Biochemist: The target is the bacterial ribonuclease VapC: MKLVDTSSWVEYLRDRESEAGDTVEVLVLSGEAAWCDITLVELWQGVRGAREKRELAAMEDEIEHVPVDATVWRLASKLALRSREKGLTVPLSDLVIAACAVAHGLELEHCDKHFDALLPLAKAL

The starting minibinder is: NRKPGEKLTPEEIEQLEQSIASRKAYIETANELIAELRGEIARLKKEGTPEAKAKIAKDRKRIKFFQRKIKETEEAIAAIRKELAESQ

Computed backbone of the complex, before any changes:
Amino acid sequence: MKLVDTSSWVEYLRDRESEAGDTVEVLVLSGEAAWCDITLVELWQGVRGAREKRELAAMEDEIEHVPVDATVWRLASKLALRSREKGLTVPLSDLVIAACAVAHGLELEHCDKHFDALLPLAKAL
Amino acid sequence: NRKPGEKLTPEEIEQLEQSIASRKAYIETANELIAELRGEIARLKKEGTPEAKAKIAKDRKRIKFFQRKIKETEEAIAAIRKELAESQ
């Protein structure tokens, strides 16, 4: 099972014949795709039209939800401080998603370079 | 970085076995998509239009991508199995 970031979900949902979209397609069809609720909020922010709303709503019932629990929030807070100490400026959502993946022992599927720096920092905490 | 010969906990063993199962499911699904793309290529070859030829080229790129991902995933499974064997 992999946690999938917003960037890779967008590739899949927009039906891009990209490598990221193809990877997510296999994860969804194999039952190995997961998201956390902050990713779901970001996807709802970008949804357009009735068809996309129905598709995203159907996916909420099918895709595994990984909890953003107290452990995730504490790790995200530590990661926020650590990333600033390293000179990284990253969105709040990327901090929470990276912390969620590490706290639950999941690999992260993404196409956002922020995670290349964030994931090692989170694992060291 | 686990030292060679260090024993894994029962929880670590279960996590590695679950990781193998997840990767196997990924490979099975990727092979099914490759088979579907090969069937589509065979059908498109009979059309001969510029649109069909362009789709064939895209489908071939996707097959090569899935084949690469399958190989990487098989290598990851082999590495996990080696770790499990060395922990026993």
């Amino acid at each position: 099972m992999k946690l999938v970031d917003t960037s890779s979900w967008v590739e899949y949902l927009r039906d891009r014949e990209s490598e990221a979209g193809d990877t997510v397609e296999v994860l969804v069809l194999s039952g190995e795709a997961a998201w956390c609720d902050i990713t779901l909020v970001e996807l709802w922010q970008g949804v357009r039209g009735a068809r996309e709303k129905r598709e995203l709503a159907a996916m909420e019932d099918e895709i595994e939800h990984v909890p953003v629990d107290a452990t995730v929030w504490r790790l995200a807070s530590k990661l926020a401080l650590r990333s600033r100490e390293k000179g990284l400026t990253v969105p709040l959502s990327d901090l929470v998603i990276a912390a969620c993946a590490v706290a639950h022992g999941l690999e992260l599927e993404h196409c956002d370079k922020h995670f290349d720096a964030l994931l090692p920092l989170a694992k060291a905490l | 970085n686990r030292k060679p010969g260090e024993k894994l906990t029962p929880e670590e063993i279960e996590q590695l076995e679950q990781s193998i199962a997840s990767r196997k499911a990924y490979i099975e699904t990727a092979n099914e998509l490759i088979a579907e793309l090969r069937g589509e290529i065979a059908r498109l070859k009979k059309e001969g239009t510029p649109e069909a030829k362009a789709k064939i080229a895209k489908d071939r790129k996707r097959i090569k991508f899935f084949q690469r991902k399958i190989k990487e995933t098989e290598e990851a499974i082999a590495a996990i199995r080696k770790e499990l064997a060395e922990s026993q």

Structural biologist: Nothing here is measured; every structure and every effect on binding is a model's prediction.

Biochemist: For the first round, rate K58D + F66N as positive, negative or null for affinity.

Structural biologist: Strongly negative, by prediction, with no reliable pose. On binder helix 2, Lys58 grazes target Glu17, and Phe66 packs against target Asp22 and Val26. Aspartate may repel the glutamate, while asparagine offers the valine little hydrophobic surface. The starting design remains the running best.

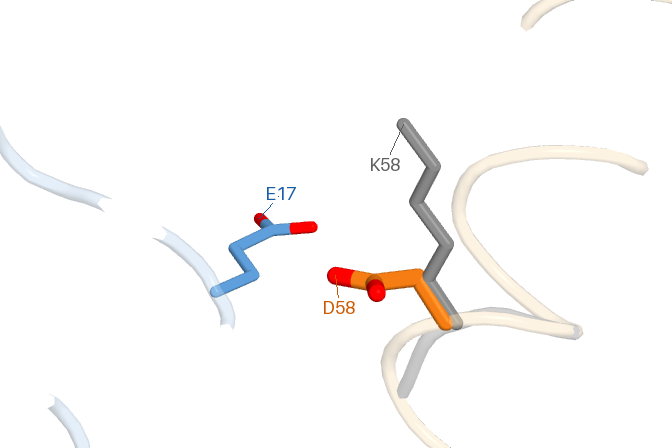
K58D overlaid on the earlier pose near target Glu17, with the old side chain gray, the new orange and target residues blue. The close-ups each come from a single predicted structure, whose polar contacts are dashed; the description keeps to bonds found in a majority of the models.

Biochemist: What's the binding verdict on A25G + R68H?

Structural biologist: Unfavorable: much weaker predicted binding, and uncertain docking. Binder Ala25 only brushes target Ser30 and Glu32, but glycine could loosen helix 1. Binder Arg68 forms a salt bridge with target Glu19, which the shorter, mostly neutral histidine would struggle to keep.

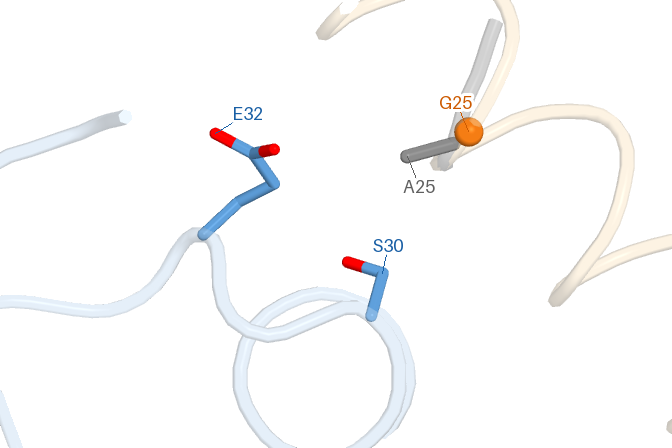
A25G beside target Ser30 and Glu32.

Biochemist: Would swapping the running best for K55A + F65L improve our hit?

Structural biologist: No, a large predicted setback, without a dependable pose. Alanine cannot replace binder Lys55's salt bridge to target Glu17. Binder Phe65 lies against target Glu19 and Asp22, and leucine may cover them less well than a flat ring.

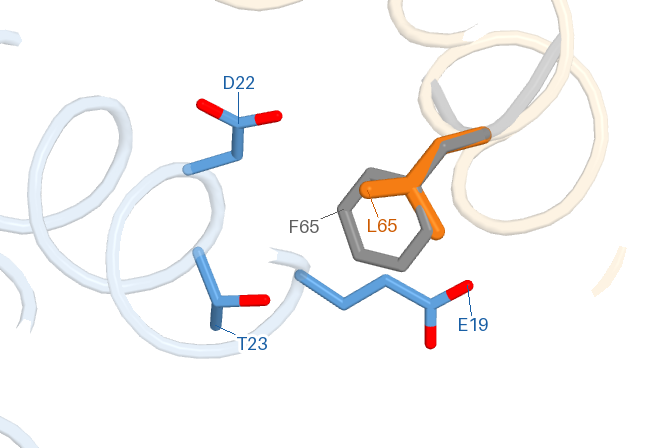
F65L overlaid on the earlier pose near target Glu19, Asp22 and Thr23.

Biochemist: How does A30W + K55N rate?

Structural biologist: Very negative in the model, which cannot place the binder confidently. Binder Ala30 just reaches target Val26, so tryptophan may be too bulky there. Asparagine at 55 also removes the charge that pairs with target Glu17.

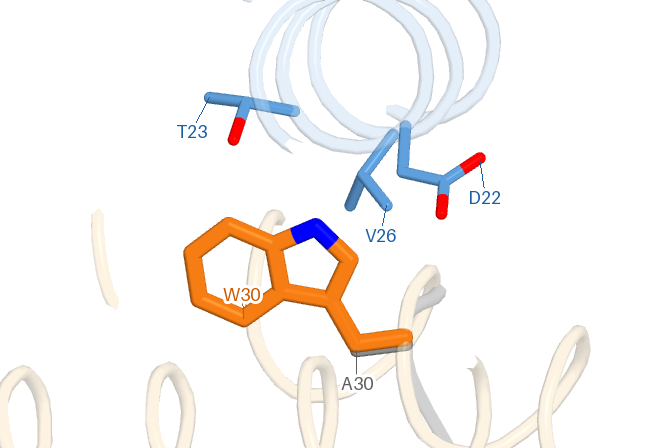
A30W overlaid on the earlier pose near target Asp22, Thr23 and Val26.

Biochemist: What's the verdict on Y26F + D59L?

Structural biologist: Favorable: much stronger predicted binding, making this the running best. Binder Phe26 packs against target Val26 and Leu27 just as tyrosine does, and position 59 has no steady target contact either way, so contacts don't explain the gain. Shedding a hydroxyl may suit that hydrophobic patch, or leucine may stabilize helix 2 while removing a negative charge from a binder facing an acidic surface.

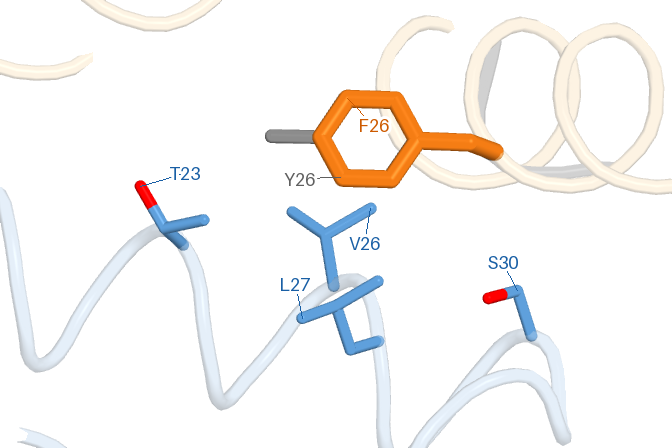
Y26F beside target Thr23, Val26, Leu27 and Ser30.

Biochemist: Would adding N1Y + F66H improve on it?

Structural biologist: No, it is predicted to be far worse, with no trustworthy pose. Binder Asn1, in a loop, only skims target Lys123. Histidine at 66 keeps a ring, but a more polar one, perhaps a poor partner for target Val26.

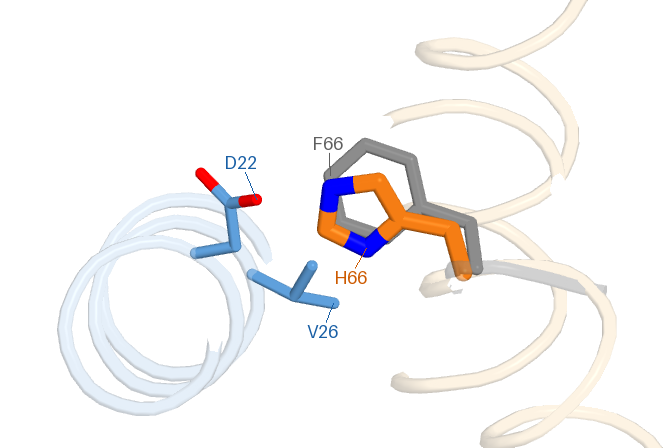
F66H overlaid on the earlier pose near target Asp22 and Val26.

Biochemist: Rate R68Y + K69D for affinity.

Structural biologist: Heavily negative, the model suggests, and the placement is unclear. Tyrosine gives up the binder's salt bridge to target Glu19. Binder Lys69 has only slight contact with target Thr23, but aspartate would bring negative charge toward an already acidic helix.

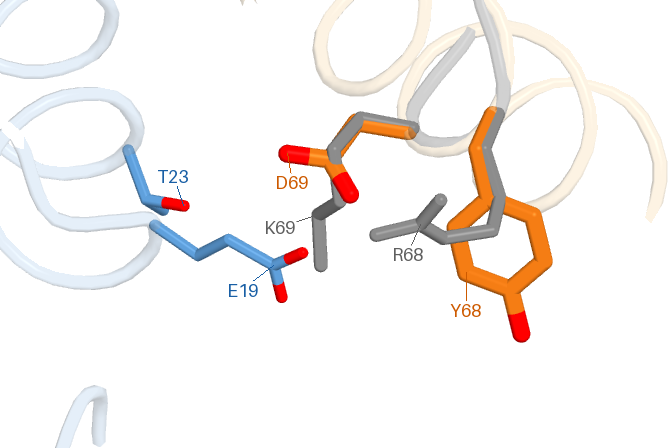
R68Y + K69D overlaid on the earlier pose near target Glu19 and Thr23.

Biochemist: And the verdict on L33Y + F65Y?

Structural biologist: Unfavorable: far weaker computed binding, with no settled pose. Binder Leu33 rests against target Leu29, a hydrophobic pairing that tyrosine might crowd. The other tyrosine adds a hydroxyl to the ring lying on target Glu19 and Asp22. Either could be responsible.

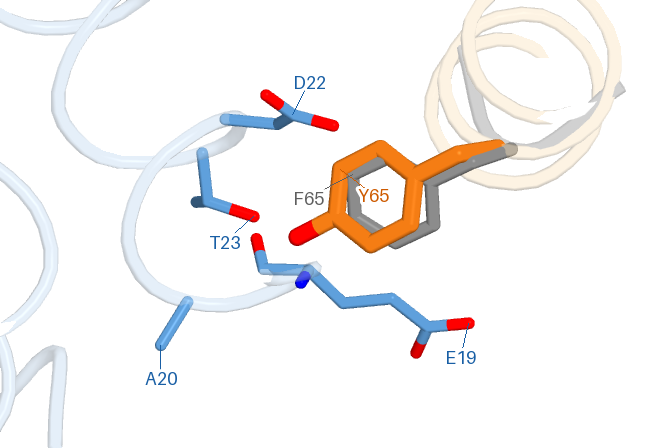
F65Y overlaid on the earlier pose near target Glu19, Ala20, Asp22 and Thr23.

Biochemist: Would L33V + F65K be a better choice?

Structural biologist: No, a major predicted setback, and the docking is unreliable. Valine is shorter, less suited to helices and may miss target Leu29. Lysine at 65 complements target Glu19 and Asp22 in charge, but sacrifices the ring's broad packing surface.

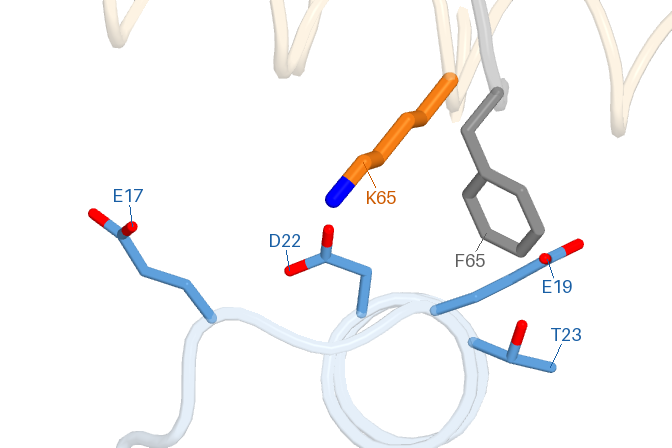
F65K near target Glu17, Glu19, Asp22 and Thr23.

Biochemist: Is R23E + F66M positive, negative or null?

Structural biologist: Sharply negative, as modelled, with no convincing pose. Binder Arg23 forms a salt bridge with Glu107 in a target loop, so reversing its charge probably turns attraction into repulsion. Methionine keeps position 66 hydrophobic, and its separate effect is unknown.

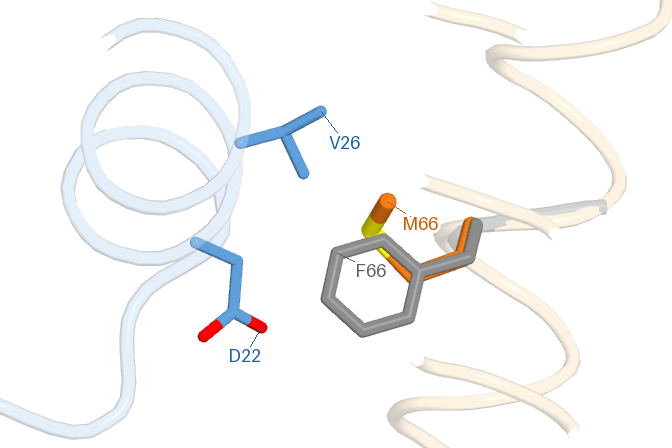
F66M overlaid on the earlier pose near target Asp22 and Val26.

Biochemist: What's the call on F66L + K69T?

Structural biologist: Unfavorable: much weaker expected binding, and an unresolved pose. Leucine offers target Asp22 and Val26 a smaller hydrophobic group. Threonine removes the binder's positive charge near target Thr23 and favors helices less than lysine. The pair cannot tell us which matters.

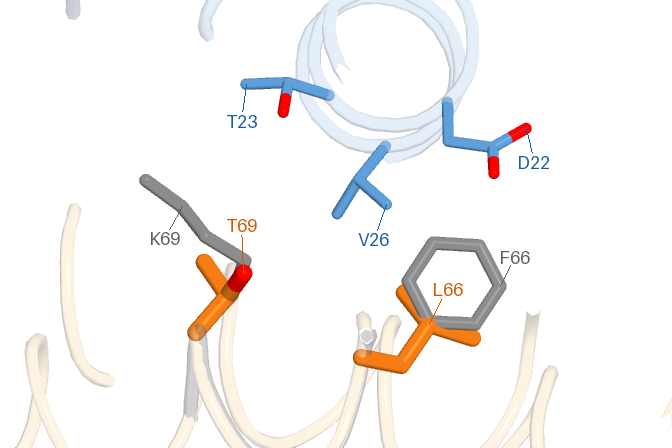
F66L + K69T overlaid on the earlier pose near target Asp22, Thr23 and Val26.

Biochemist: Would switching to F65K + R68Y help?

Structural biologist: No, predicted binding falls steeply. Binder Lys65 merely grazes target Glu17 instead of packing on Glu19 and Asp22, and Tyr68 finds no steady partner. Binder Phe26 and Lys69 gain packing against target Thr23, and binder Ala30 against target Val26, but apparently that cannot replace both holds on Glu19.

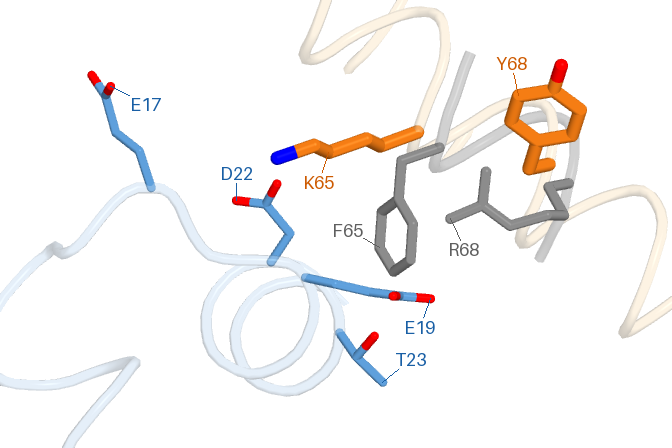
F65K + R68Y near target Glu17, Glu19, Asp22 and Thr23.

Biochemist: How would you rate S22T + A30S?

Structural biologist: Strongly negative in the prediction, and the binder docks differently. Its Ser22 hydrogen-bonds to target Glu32 and the backbone of Met1, whereas Thr22 holds nothing steadily. Position 30 leaves target Val26 and brushes target Ala58. Threonine's extra methyl, or serine's polarity beside the valine, may disturb the fit.

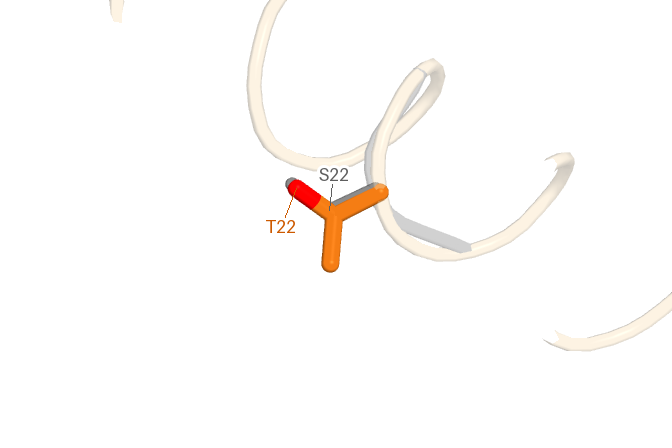
S22T, with the old binder laid onto the new pose and no target residue close enough to draw.

Biochemist: What's the binding verdict on F26Y + T29L?

Structural biologist: Unfavorable: far weaker predicted binding, with no firm pose. Tyrosine restores the hydroxyl beside target Val26 and Leu27. Binder Thr29 nestles among target Val26, Leu29 and Ser30, where leucine may be too large. The starting design docks with Tyr26, which casts some suspicion on the leucine.

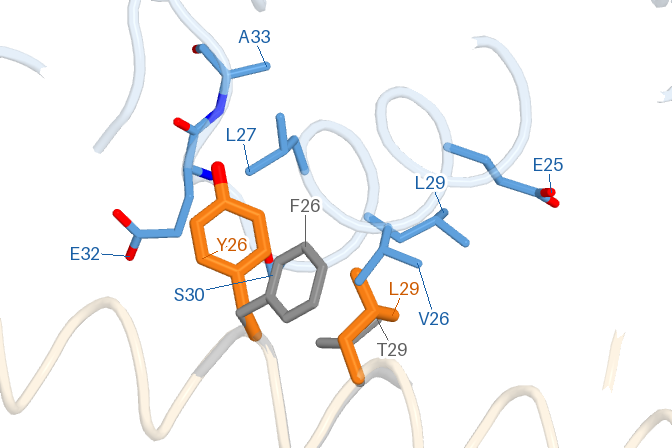
F26Y + T29L overlaid on the earlier pose near target Val26, Leu27, Leu29 and Ser30.

Biochemist: Would F26I + R68H improve our hit?

Structural biologist: No, a large computed setback, and the placement is doubtful. Isoleucine is hydrophobic but may not span target Val26 and Leu27 as a ring does. Histidine again removes the arginine that pairs with target Glu19.

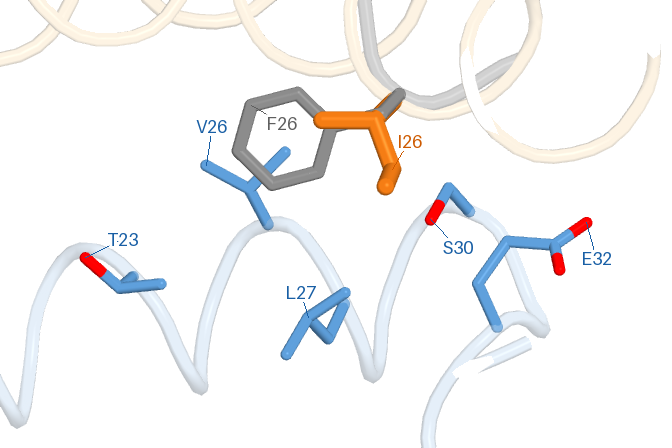
F26I overlaid on the earlier pose near target Thr23, Val26 and Leu27.

Biochemist: Rate N1E + F65Y.

Structural biologist: Very negative, by prediction. Binder Tyr65 keeps the packing on target Glu19 and Asp22, and adds hydrogen bonds to Thr23 and the Glu19 backbone. Binder Glu1 loses only a faint contact with target Lys123. These contacts don't explain the drop; extra hydrogen bonds need not mean a better design.

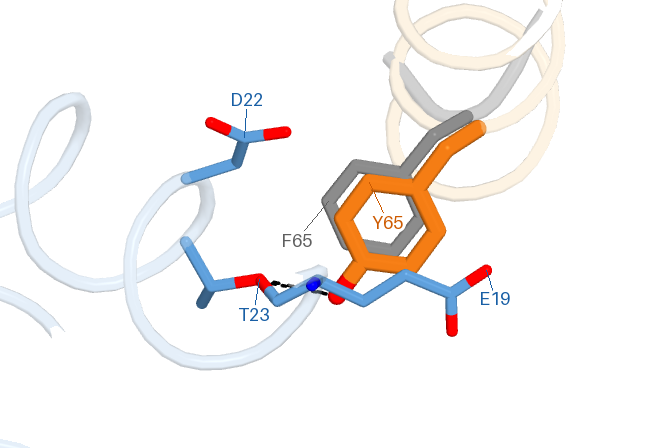
F65Y beside target Glu19, Asp22 and Thr23.

Biochemist: Your verdict on A25L + R62Y?

Structural biologist: Unfavorable: much weaker modelled binding, without a credible pose. Binder Arg62 forms salt bridges with both target Asp22 and Glu25, which neutral tyrosine cannot do. Leucine at 25 may also crowd target Ser30 and Glu32.

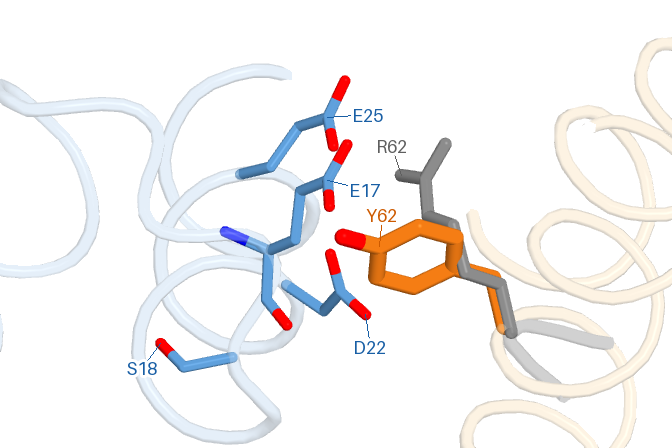
R62Y overlaid on the earlier pose near target Glu17, Ser18, Asp22 and Glu25.

Biochemist: Would trading the running best for E36R + F66L help?

Structural biologist: Yes, a clear predicted improvement, and both changes carry forward. On binder helix 1, Glu36 has no steady partner, but Arg36 forms a salt bridge with target Glu25. Binder Arg62 trades Glu25 for target Glu17, and binder Ala30 now packs on target Val26.

Some packing goes: binder Leu66 only skims target Asp22 and Val26, binder Leu33 leaves target Leu29, and binder Phe65 leaves target Asp22. Better charge pairing plausibly outweighs that, though neither change appears alone.

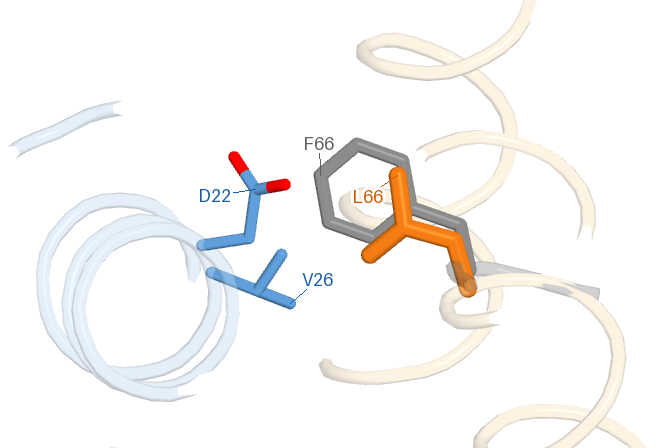
F66L beside target Asp22 and Val26.

Biochemist: Is R36I + F65L positive, negative or null?

Structural biologist: Strongly negative, the model predicts, with no reliable docking. Isoleucine cannot keep the new salt bridge to target Glu25, and leucine removes the binder's ring from target Glu19. The running best stands.

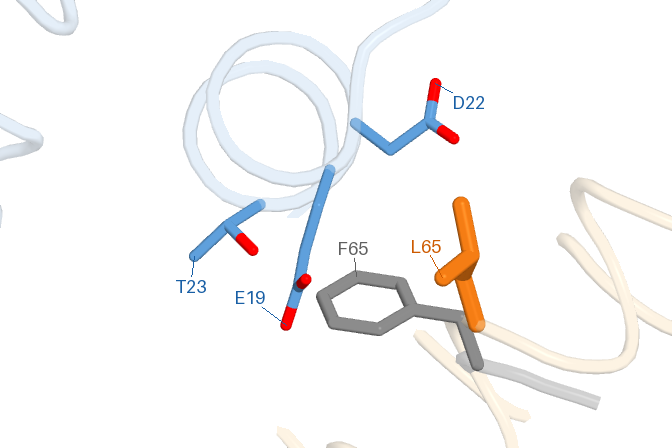
F65L near target Glu19, Asp22 and Thr23.

Biochemist: Which design is best overall, and what does this target want?

Structural biologist: The best carries Y26F + E36R + D59L + F66L, with a confidently modelled interface and far stronger predicted binding than the start: NRKPGEKLTPEEIEQLEQSIASRKAFIETANELIARLRGEIARLKKEGTPEAKAKIAKLRKRIKFLQRKIKETEEAIAAIRKELAESQ

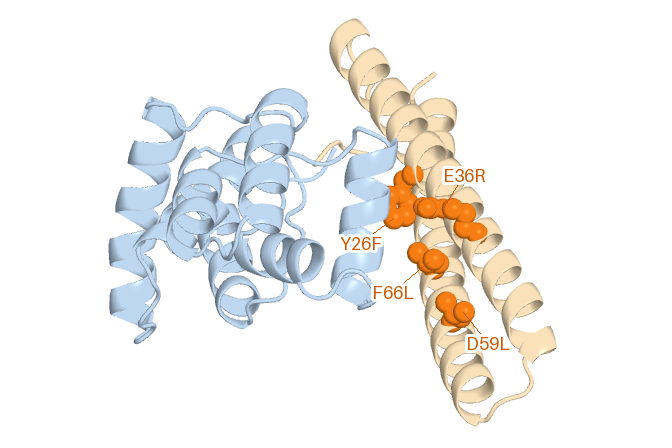
The final complex, with the target pale blue, the binder pale orange and side chains that differ from the start as orange spheres.

Structural biologist: The predictions favor a hydrophobic center bordered by positive charge. Binder Phe26, compact Thr29 and small Ala30 cover the target patch of Val26, Leu27, Leu29 and Ser30. Binder arginines meet the surrounding target acids: Arg23 with Glu107, Arg36 with Glu25, Arg62 with Glu17 and Asp22, and Arg68 with Glu19. The predictions also favor keeping binder Phe65 against target Glu19 and binder Ser22 hydrogen-bonded to target Glu32. Leucine is tolerated at 66, at least alongside Arg36.

They argue against removing those positive charges, adding acids near the target's own, placing bulk at 25, 29 or 30, or making 66 polar. Binder Lys69 ends up near the like-charged target Lys2, yet both variants replacing it fare badly. Because every change comes paired with another, each single-position preference remains an inference.